User: The target is L-dopachrome isomerase from Hydroidolina, possibly just one domain of it: MPHLKIRTTQPASDFDQEFFDQITDAIAAVNNKPKSYFLIDLKGDQKMSFGGTMGKVAHVTFSSIGKINAEMNAKCATAIFKSLNAKGVPSDRIYIEFRDLSRENTAWNNKLFSQ

The binder is a nanobody, numbered sequentially along its chain, and it starts as: QVQLVESGGGLVQAGDSLRLSCAASGRTFLVYSMGWFRQALGKEREFVAVIRWLDDKTYYTDSVKGRFTISRDNAKNTVYLQMNSLKPEDTAVYYCARERKPTTSDSGWEKRFHYWGQGTQVTVSS

Modelled complex:
């Protein structure tokens, strides 16, 4: 269960299926999760402030059942930073949060992953 | 599809420098390792240099180490090959290449590139 959530000031129209496919490919190459399980959502055109300055900001959350640790997170973060840098968001205006979910606290297709 | 367009080739004298550029189309560049290969007349295409997408780590064939530098500018979707101290043996058609899918491997570069540019001629006279 890989879930990538992006909230950014940048125009939503700058993010299309190609962007989602690229970032899926990159993260899957790092953590070896099946691409068919990736859920990616994006909210563009958001009002956000970082360090007292508006504009060119992003907040990212990556949640996964396992494969959340310092080594994997550093590699996934590199892919995420590069992808957002290409959209005009500097790395020092991006926060990325990594969340390790448990199988008993995650559901899909009418079942818990623990079932 | 991926489109790669090389430029910057030409005729130079031994000892000169030359910079090749490779413009990649679309937004497919960012998470792919990129490389340069070359093919001299009557010879097989050979690996020259690669820059890894994950950490920008670079690898070179032995004959160009210390003379050639690969770099990339993700904002311009462009890869460069700076060629210093050129020798007649460097005469070849130079091809920009992109790997088929992202990988984290440090080796096997010669077999991992699937997308190729049209090539740019570099001729080094003595």
């Amino acid at each position: 269960m890989p879930h990538l959530k992006i909230r950014t000031t940048q125009p939503a129209s700058d993010f299309d299926q190609e962007f989602f496919d690229q970032i899926t490919d990159a993260i899957a190459a790092v953590n070896n999760k099946p691409k068919s399980y990736f859920l990616i959502d994006l909210k563009g055109d958001q009002k956000m402030s970082f360090g007292g300055t508006m504009g060119k900001v992003a907040h990212v959350t990556f949640s996964s059942i396992g494969k959340i640790n310092a080594e994997m997170n550093a590699k996934c973060a590199t892919a995420i930073f590069k992808s957002l840098n290409a959209k005009g968001v500097p790395s020092d205006r991006i926060y990325i949060e990594f969340r390790d979910l448990s199988r008993e606290n995650t559901a899909w297709n009418n079942k818990l992953f623990s079932q | 599809q991926v489109q790669l367009v090389e430029s910057g080739g030409g005729l130079v004298q031994a000892g000169d420098s030359l910079r090749l550029s490779c413009a990649a189309s679309g937004r497919t560049f960012l998470v792919y390792s990129m490389g340069w290969f070359r093919q001299a007349l009557g010879k097989e295409r050979e690996f020259v240099a690669v820059i890894r997408w994950l950490d920008d780590k670079t690898y070179y064939t032995d004959s160009v180490k210390g003379r050639f530098t690969i770099s990339r500018d993700n904002a311009k979707n462009t890869v460069y090959l700076q060629m210093n101290s050129l020798k007649p043996e460097d005469t070849a058609v130079y091809y920009c290449a992109r790997e088929r899918k992202p990988t984290t491997s440090d080796s096997g570069w010669e077999k991992r590139f699937h997308y190729w540019g049209q090539g740019t001629q570099v001729t080094v006279s003595s």

How does it sit on the target?

Expert: The starting design has no reliable placement. Every structure here, and every verdict on whether a change helps, harms or leaves binding alone, comes from computation rather than measurement.

User: The first step is L30N in the binder's CDR1, where the leucine has no contacts that can be assigned. What happens?

Expert: The variant is predicted to bind better and becomes the running best. N30 lies against the target's K82 and hydrogen-bonds to its backbone. A polar amide probably suits this spot better than a purely hydrophobic side chain.

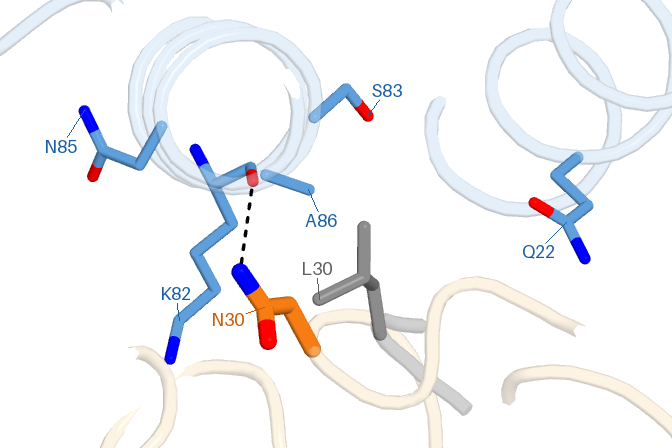
L30N near target K82, N85 and A86, with the old side chain gray, the new one orange and target residues blue. Dashes in these pictures mark polar contacts in a single prediction; the discussion ignores those that don't recur across predictions.

User: In CDR2, L54 rests against the target's K75 and T78. What does L54P do?

Expert: Predicted binding is far weaker, with no dependable pose, so L54 stays. Proline likely lacks the reach to cover those helical residues, and its ring may distort the loop.

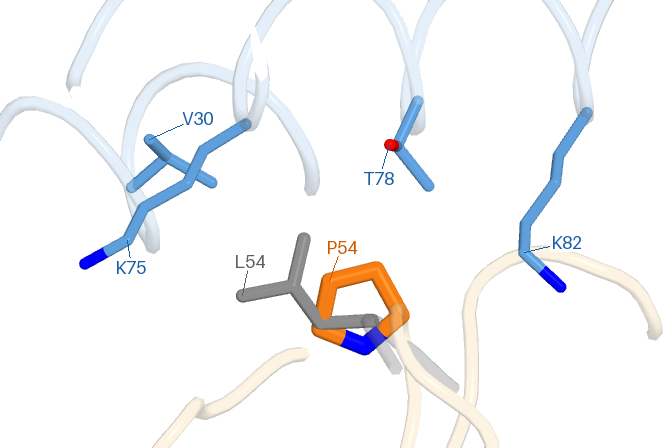
L54P, laid onto the earlier pose, near target V30, K75, T78 and K82.

User: Next is R27H/D56W/P102Y. R27 in CDR1 forms a salt bridge with target E18, D56 in CDR2 grazes target K82, and P102 in CDR3 sits on target D25 and A26. How does it fare?

Expert: It is predicted to bind much worse, cannot be placed reliably, and is dropped. Losing the salt bridge or adding bulky aromatic rings could be responsible, but the replacements cannot be judged separately.

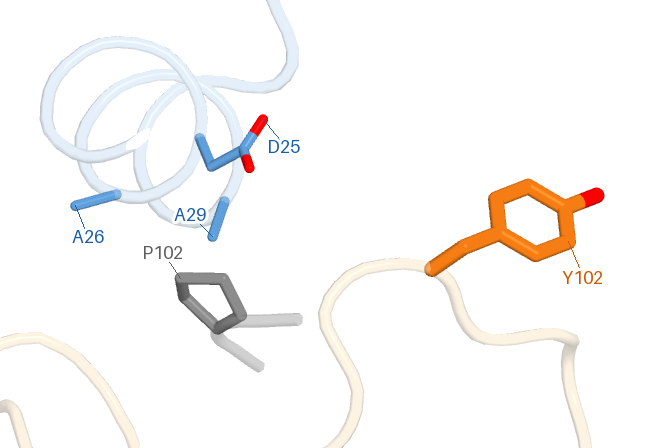
P102Y, laid onto the earlier pose, near target D25, A26 and A29.

User: And N30Q, lengthening the side chain that hydrogen-bonds to the target's K82 backbone?

Expert: Predicted binding is about the same, and the running best keeps N30. Q30 loses the hydrogen bond but lies against target K82 and A86. The added contact may compensate, so that particular bond does not appear essential.

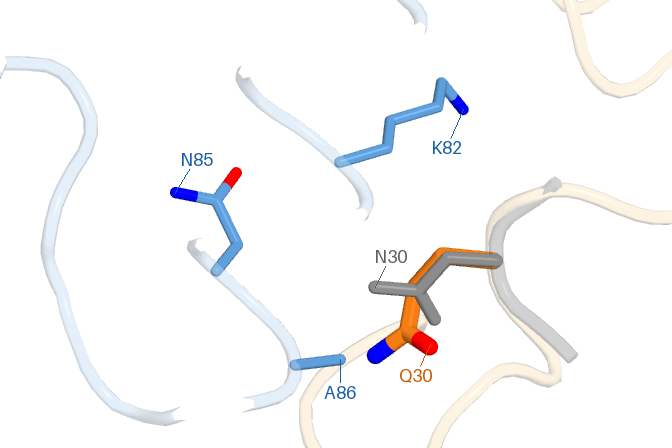
N30Q near target K82, N85 and A86.

User: R27H/D56L/P102L again changes the residues by target E18, K82 and D25/A26, now using leucines. What is the result?

Expert: Predicted binding is again far weaker, the pose is uncertain, and nothing is kept. Aromatic bulk at 56 and 102 therefore cannot explain both losses. Both variants give up R27, D56 and P102, any of which might matter.

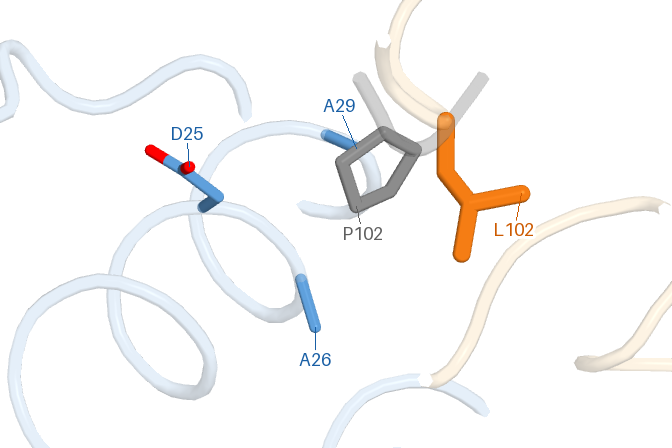
P102L, laid onto the earlier pose, near target D25, A26 and A29.

User: What about L54V, a smaller hydrophobic residue in place of the leucine on target K75 and T78?

Expert: This one is predicted to bind worse and has no trustworthy placement, so leucine remains. Hydrophobicity alone seems insufficient. Valine is shorter and branches next to the backbone, so it probably cannot reach the same surface.

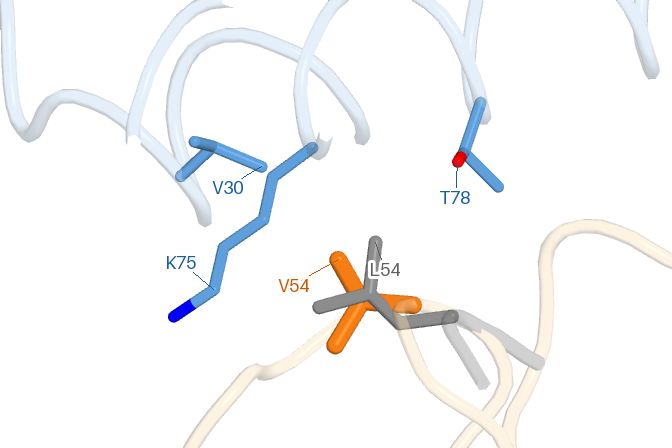
L54V near target V30, K75 and T78.

User: Now P102L by itself, replacing the proline on target D25 and A26. What does it do?

Expert: Predicted binding becomes much weaker, with no settled pose, and P102 stays. This replacement alone could account for the loss with R27H/D56L/P102L. Proline's compact ring likely fits close against the helix while stiffening CDR3, which leucine would not reproduce.

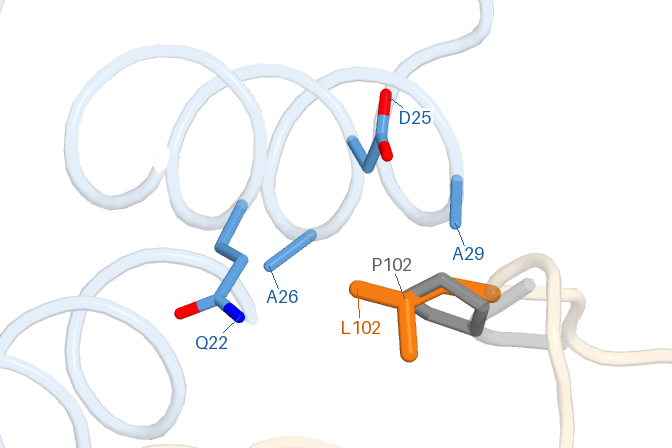
P102L near target Q22, D25, A26 and A29.

User: G26V/V31I/Y32N is all in CDR1. Binder G26 brushes target E18, V31 rests on target A26, and Y32 skims target Q22. How does it compare?

Expert: It is predicted to bind worse than the running best, lacks a reliable pose, and is set aside. Lost glycine flexibility, crowding at 31 and removal of the aromatic ring are all possible causes.

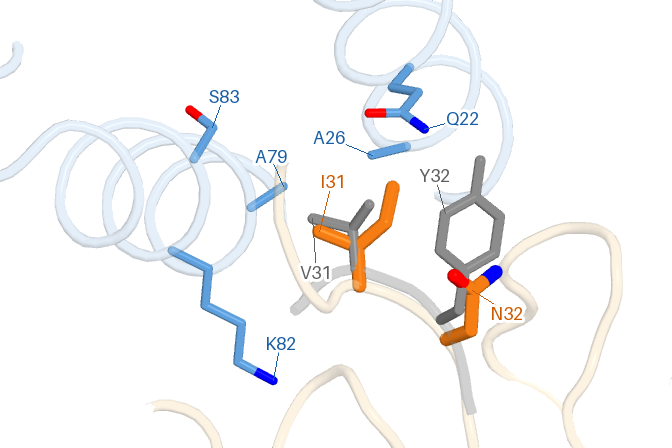
V31I and Y32N near target Q22, A26, A79, K82 and S83.

User: In CDR3, T104 makes only slight contact with target A29. What comes of T104I?

Expert: Predicted binding is stronger, and I104 joins N30 in the running best. The isoleucine settles against target V30. Exchanging a hydroxyl for a larger hydrocarbon group plausibly lets it cover this nonpolar patch of helix.

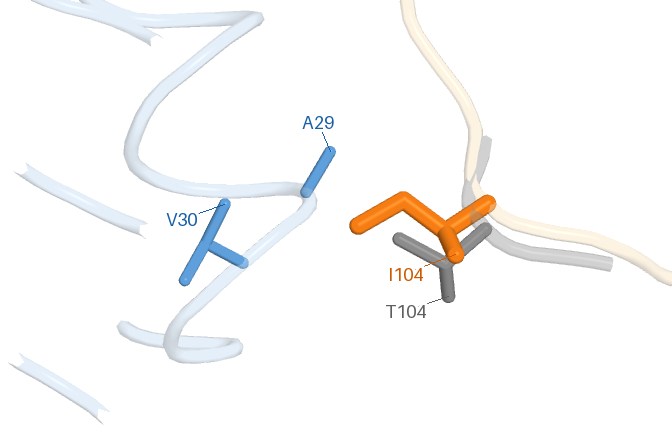
T104I near target A29 and V30.

User: N30F/L54I/P102T changes the asparagine bonded to target K82, the leucine on K75 and T78, and the proline on D25 and A26. What is predicted?

Expert: Binding is predicted to be far weaker, with no credible placement, so the running best stands. Replacing L54 or P102 has already been costly, which makes both suspects. Phenylalanine also removes the amide at 30, though its share is unknown.

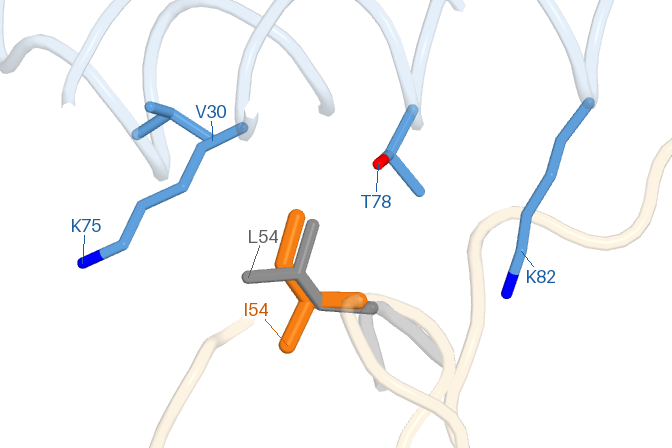
L54I near target V30, K75, T78 and K82.

User: In the current running best, R27 only grazes target A86. What about R27T?

Expert: The design is predicted to bind better, and T27 is carried forward. It hydrogen-bonds to target Q22. A short polar side chain seems more useful here than a long, flexible arginine, whose earlier salt bridge to E18 is already absent.

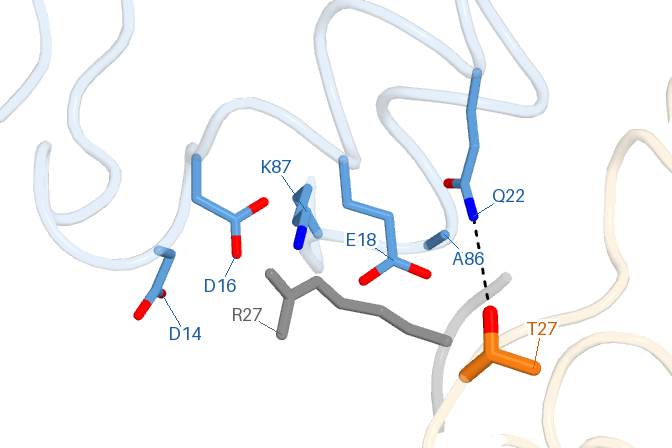
R27T near target E18, Q22, A86 and K87.

User: Next comes T28V/V31L/L54E. T28 in CDR1 lies against target A86, V31 against A26, and L54 against T78. How does that go?

Expert: Predicted binding is much weaker and the placement unreliable, so none is adopted. Glutamate puts a charge where leucine seems to supply nonpolar contact, and leucine at 31 may crowd the helix. Neither effect is isolated.

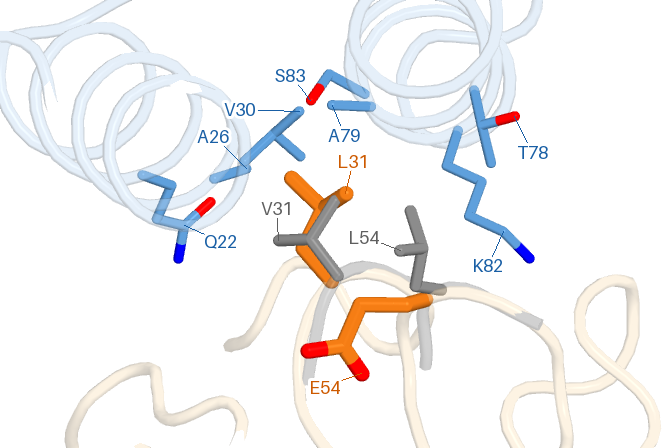
V31L and L54E, laid onto the earlier pose, near target A26, V30, T78 and K82.

User: Consider Y32F/M34L/F113M. Y32 rests on target Q22, while M34 in CDR1 and F113 in CDR3 have no consistent target contact. What happens?

Expert: This combination is predicted to bind better and becomes the running best. F32 still rests on Q22, L34 and M113 make no lasting contact, and the binder's V31 gains contact with target K82. The loops may settle differently, but the contacts do not reveal which replacement helps.

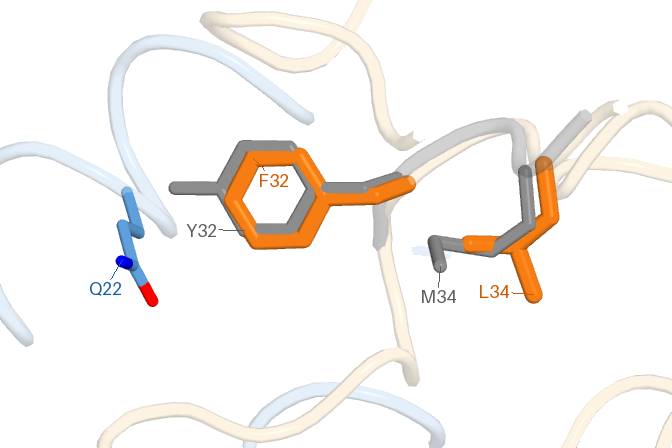
Y32F and M34L, with target Q22.

User: T103 in CDR3 just brushes target A29. Does T103G change anything?

Expert: Predicted binding is essentially unchanged, and the running best keeps T103. Glycine brushes A29 too, suggesting that the threonine side chain contributes little.

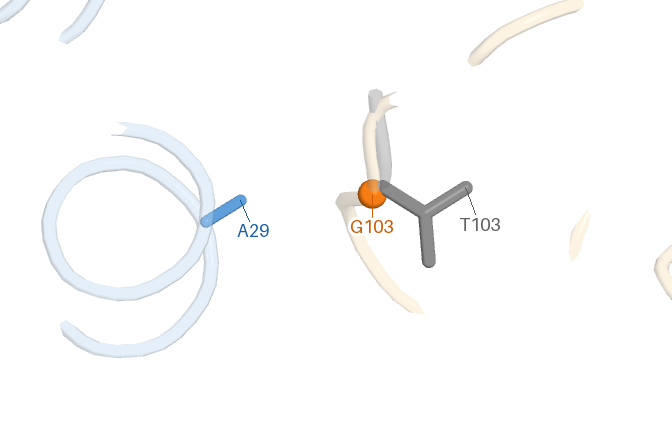
T103G near target A29.

User: Now N30R/L54S/K101Y. N30 hydrogen-bonds to target K82 and touches A86, and L54 lies on K75 and T78. K101 in CDR3 touches target D25 but sits near the similarly charged K35. What is the outcome?

Expert: The variant is predicted to bind far worse, has no dependable pose, and is discarded. Serine gives up leucine's nonpolar bulk, and arginine brings positive charge toward K82. Either could mask any benefit from relieving repulsion at 101.

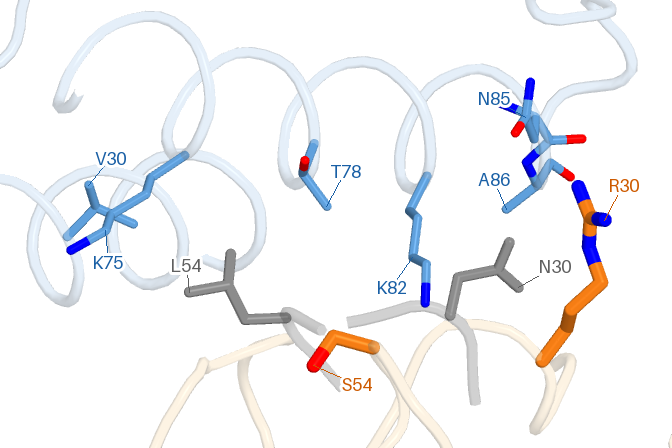
N30R and L54S near target V30, K75, T78, K82, N85 and A86.

User: What does P102H do in place of the proline against target D25 and A26?

Expert: It leaves predicted binding much weaker and the pose unresolved, so proline is retained. Polar histidine and nonpolar leucine both do badly, which points to proline's shape and backbone constraint as the likely requirement.

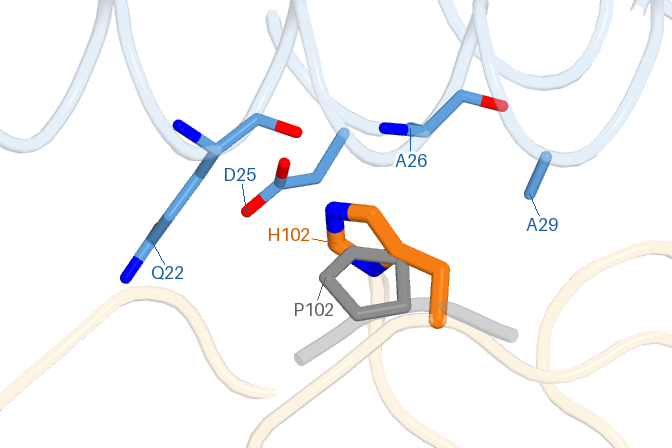
P102H, laid onto the earlier pose, near target Q22, D25, A26 and A29.

User: Take T28K/T103A/H114G. T28 lies on target A86, T103 skims A29, and H114 in CDR3 has no regular target contact. How does it compare?

Expert: Predicted binding is stronger, making this the running best. K28 still lies on A86, A103 still skims A29, and G114 has no steady contact. The binder's P102 now also touches target Q22. CDR3 may shift a little, but the contacts single out no replacement as the cause.

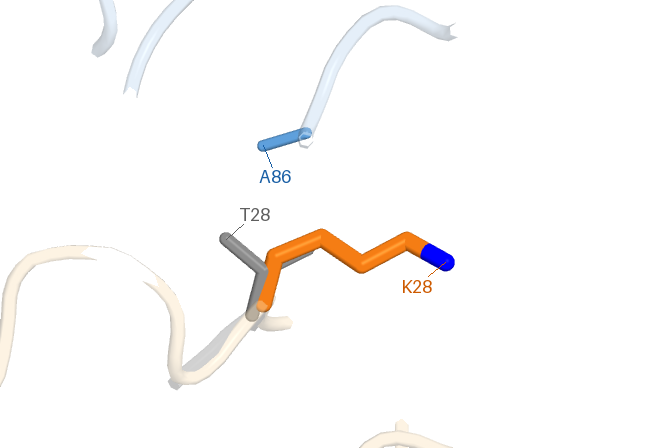
T28K near target A86.

User: Which design is best overall?

Expert: That latest one, carrying R27T/T28K/L30N/Y32F/M34L/T103A/T104I/F113M/H114G: QVQLVESGGGLVQAGDSLRLSCAASGTKFNVFSLGWFRQALGKEREFVAVIRWLDDKTYYTDSVKGRFTISRDNAKNTVYLQMNSLKPEDTAVYYCARERKPAISDSGWEKRMGYWGQGTQVTVSS

It is predicted to bind far better than the start, with a confidently modelled interface on the target's helical stretches around Q22 to K35 and K75 to A86.

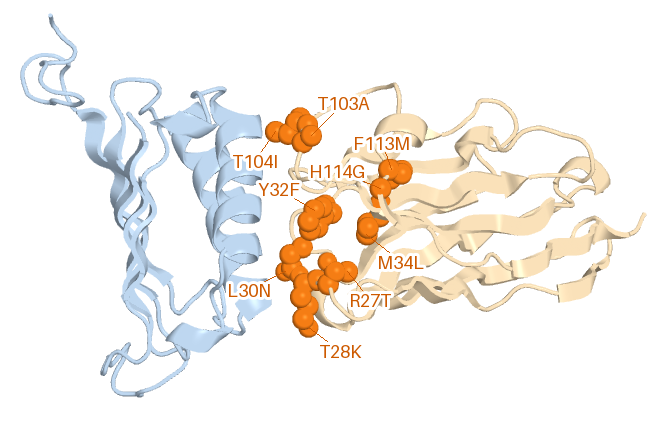
The whole final complex, with the target pale blue, the binder pale orange and side chains that differ from the start as orange spheres.

User: What does this target want from a binder?

Expert: The predictions favor closely fitted, mostly nonpolar contacts along those helices. The clearest preferences are leucine at binder position 54, against target V30, K75 and T78, and proline at 102, against Q22, D25 and A26. Isoleucine at 104 covers A29 and V30. W53, never varied, lies on A26 and A79 and makes a backbone hydrogen bond to K82.

In CDR1, the predictions favor an amide at 30, asparagine or glutamine, beside target K82 and A86. They also favor threonine over arginine at 27, although its bond to Q22 does not feature in the final interface. Binder V31 rests on A26 and K82, F32 on Q22, and K28 on A86, but none of these positions is tested alone. Position 103 tolerates small residues.

The main thing to avoid is replacing L54 or P102, since every variant that does so is predicted to bind worse. The binder's K101 remains near the target's K35, and whether removing that like charge would help is unresolved.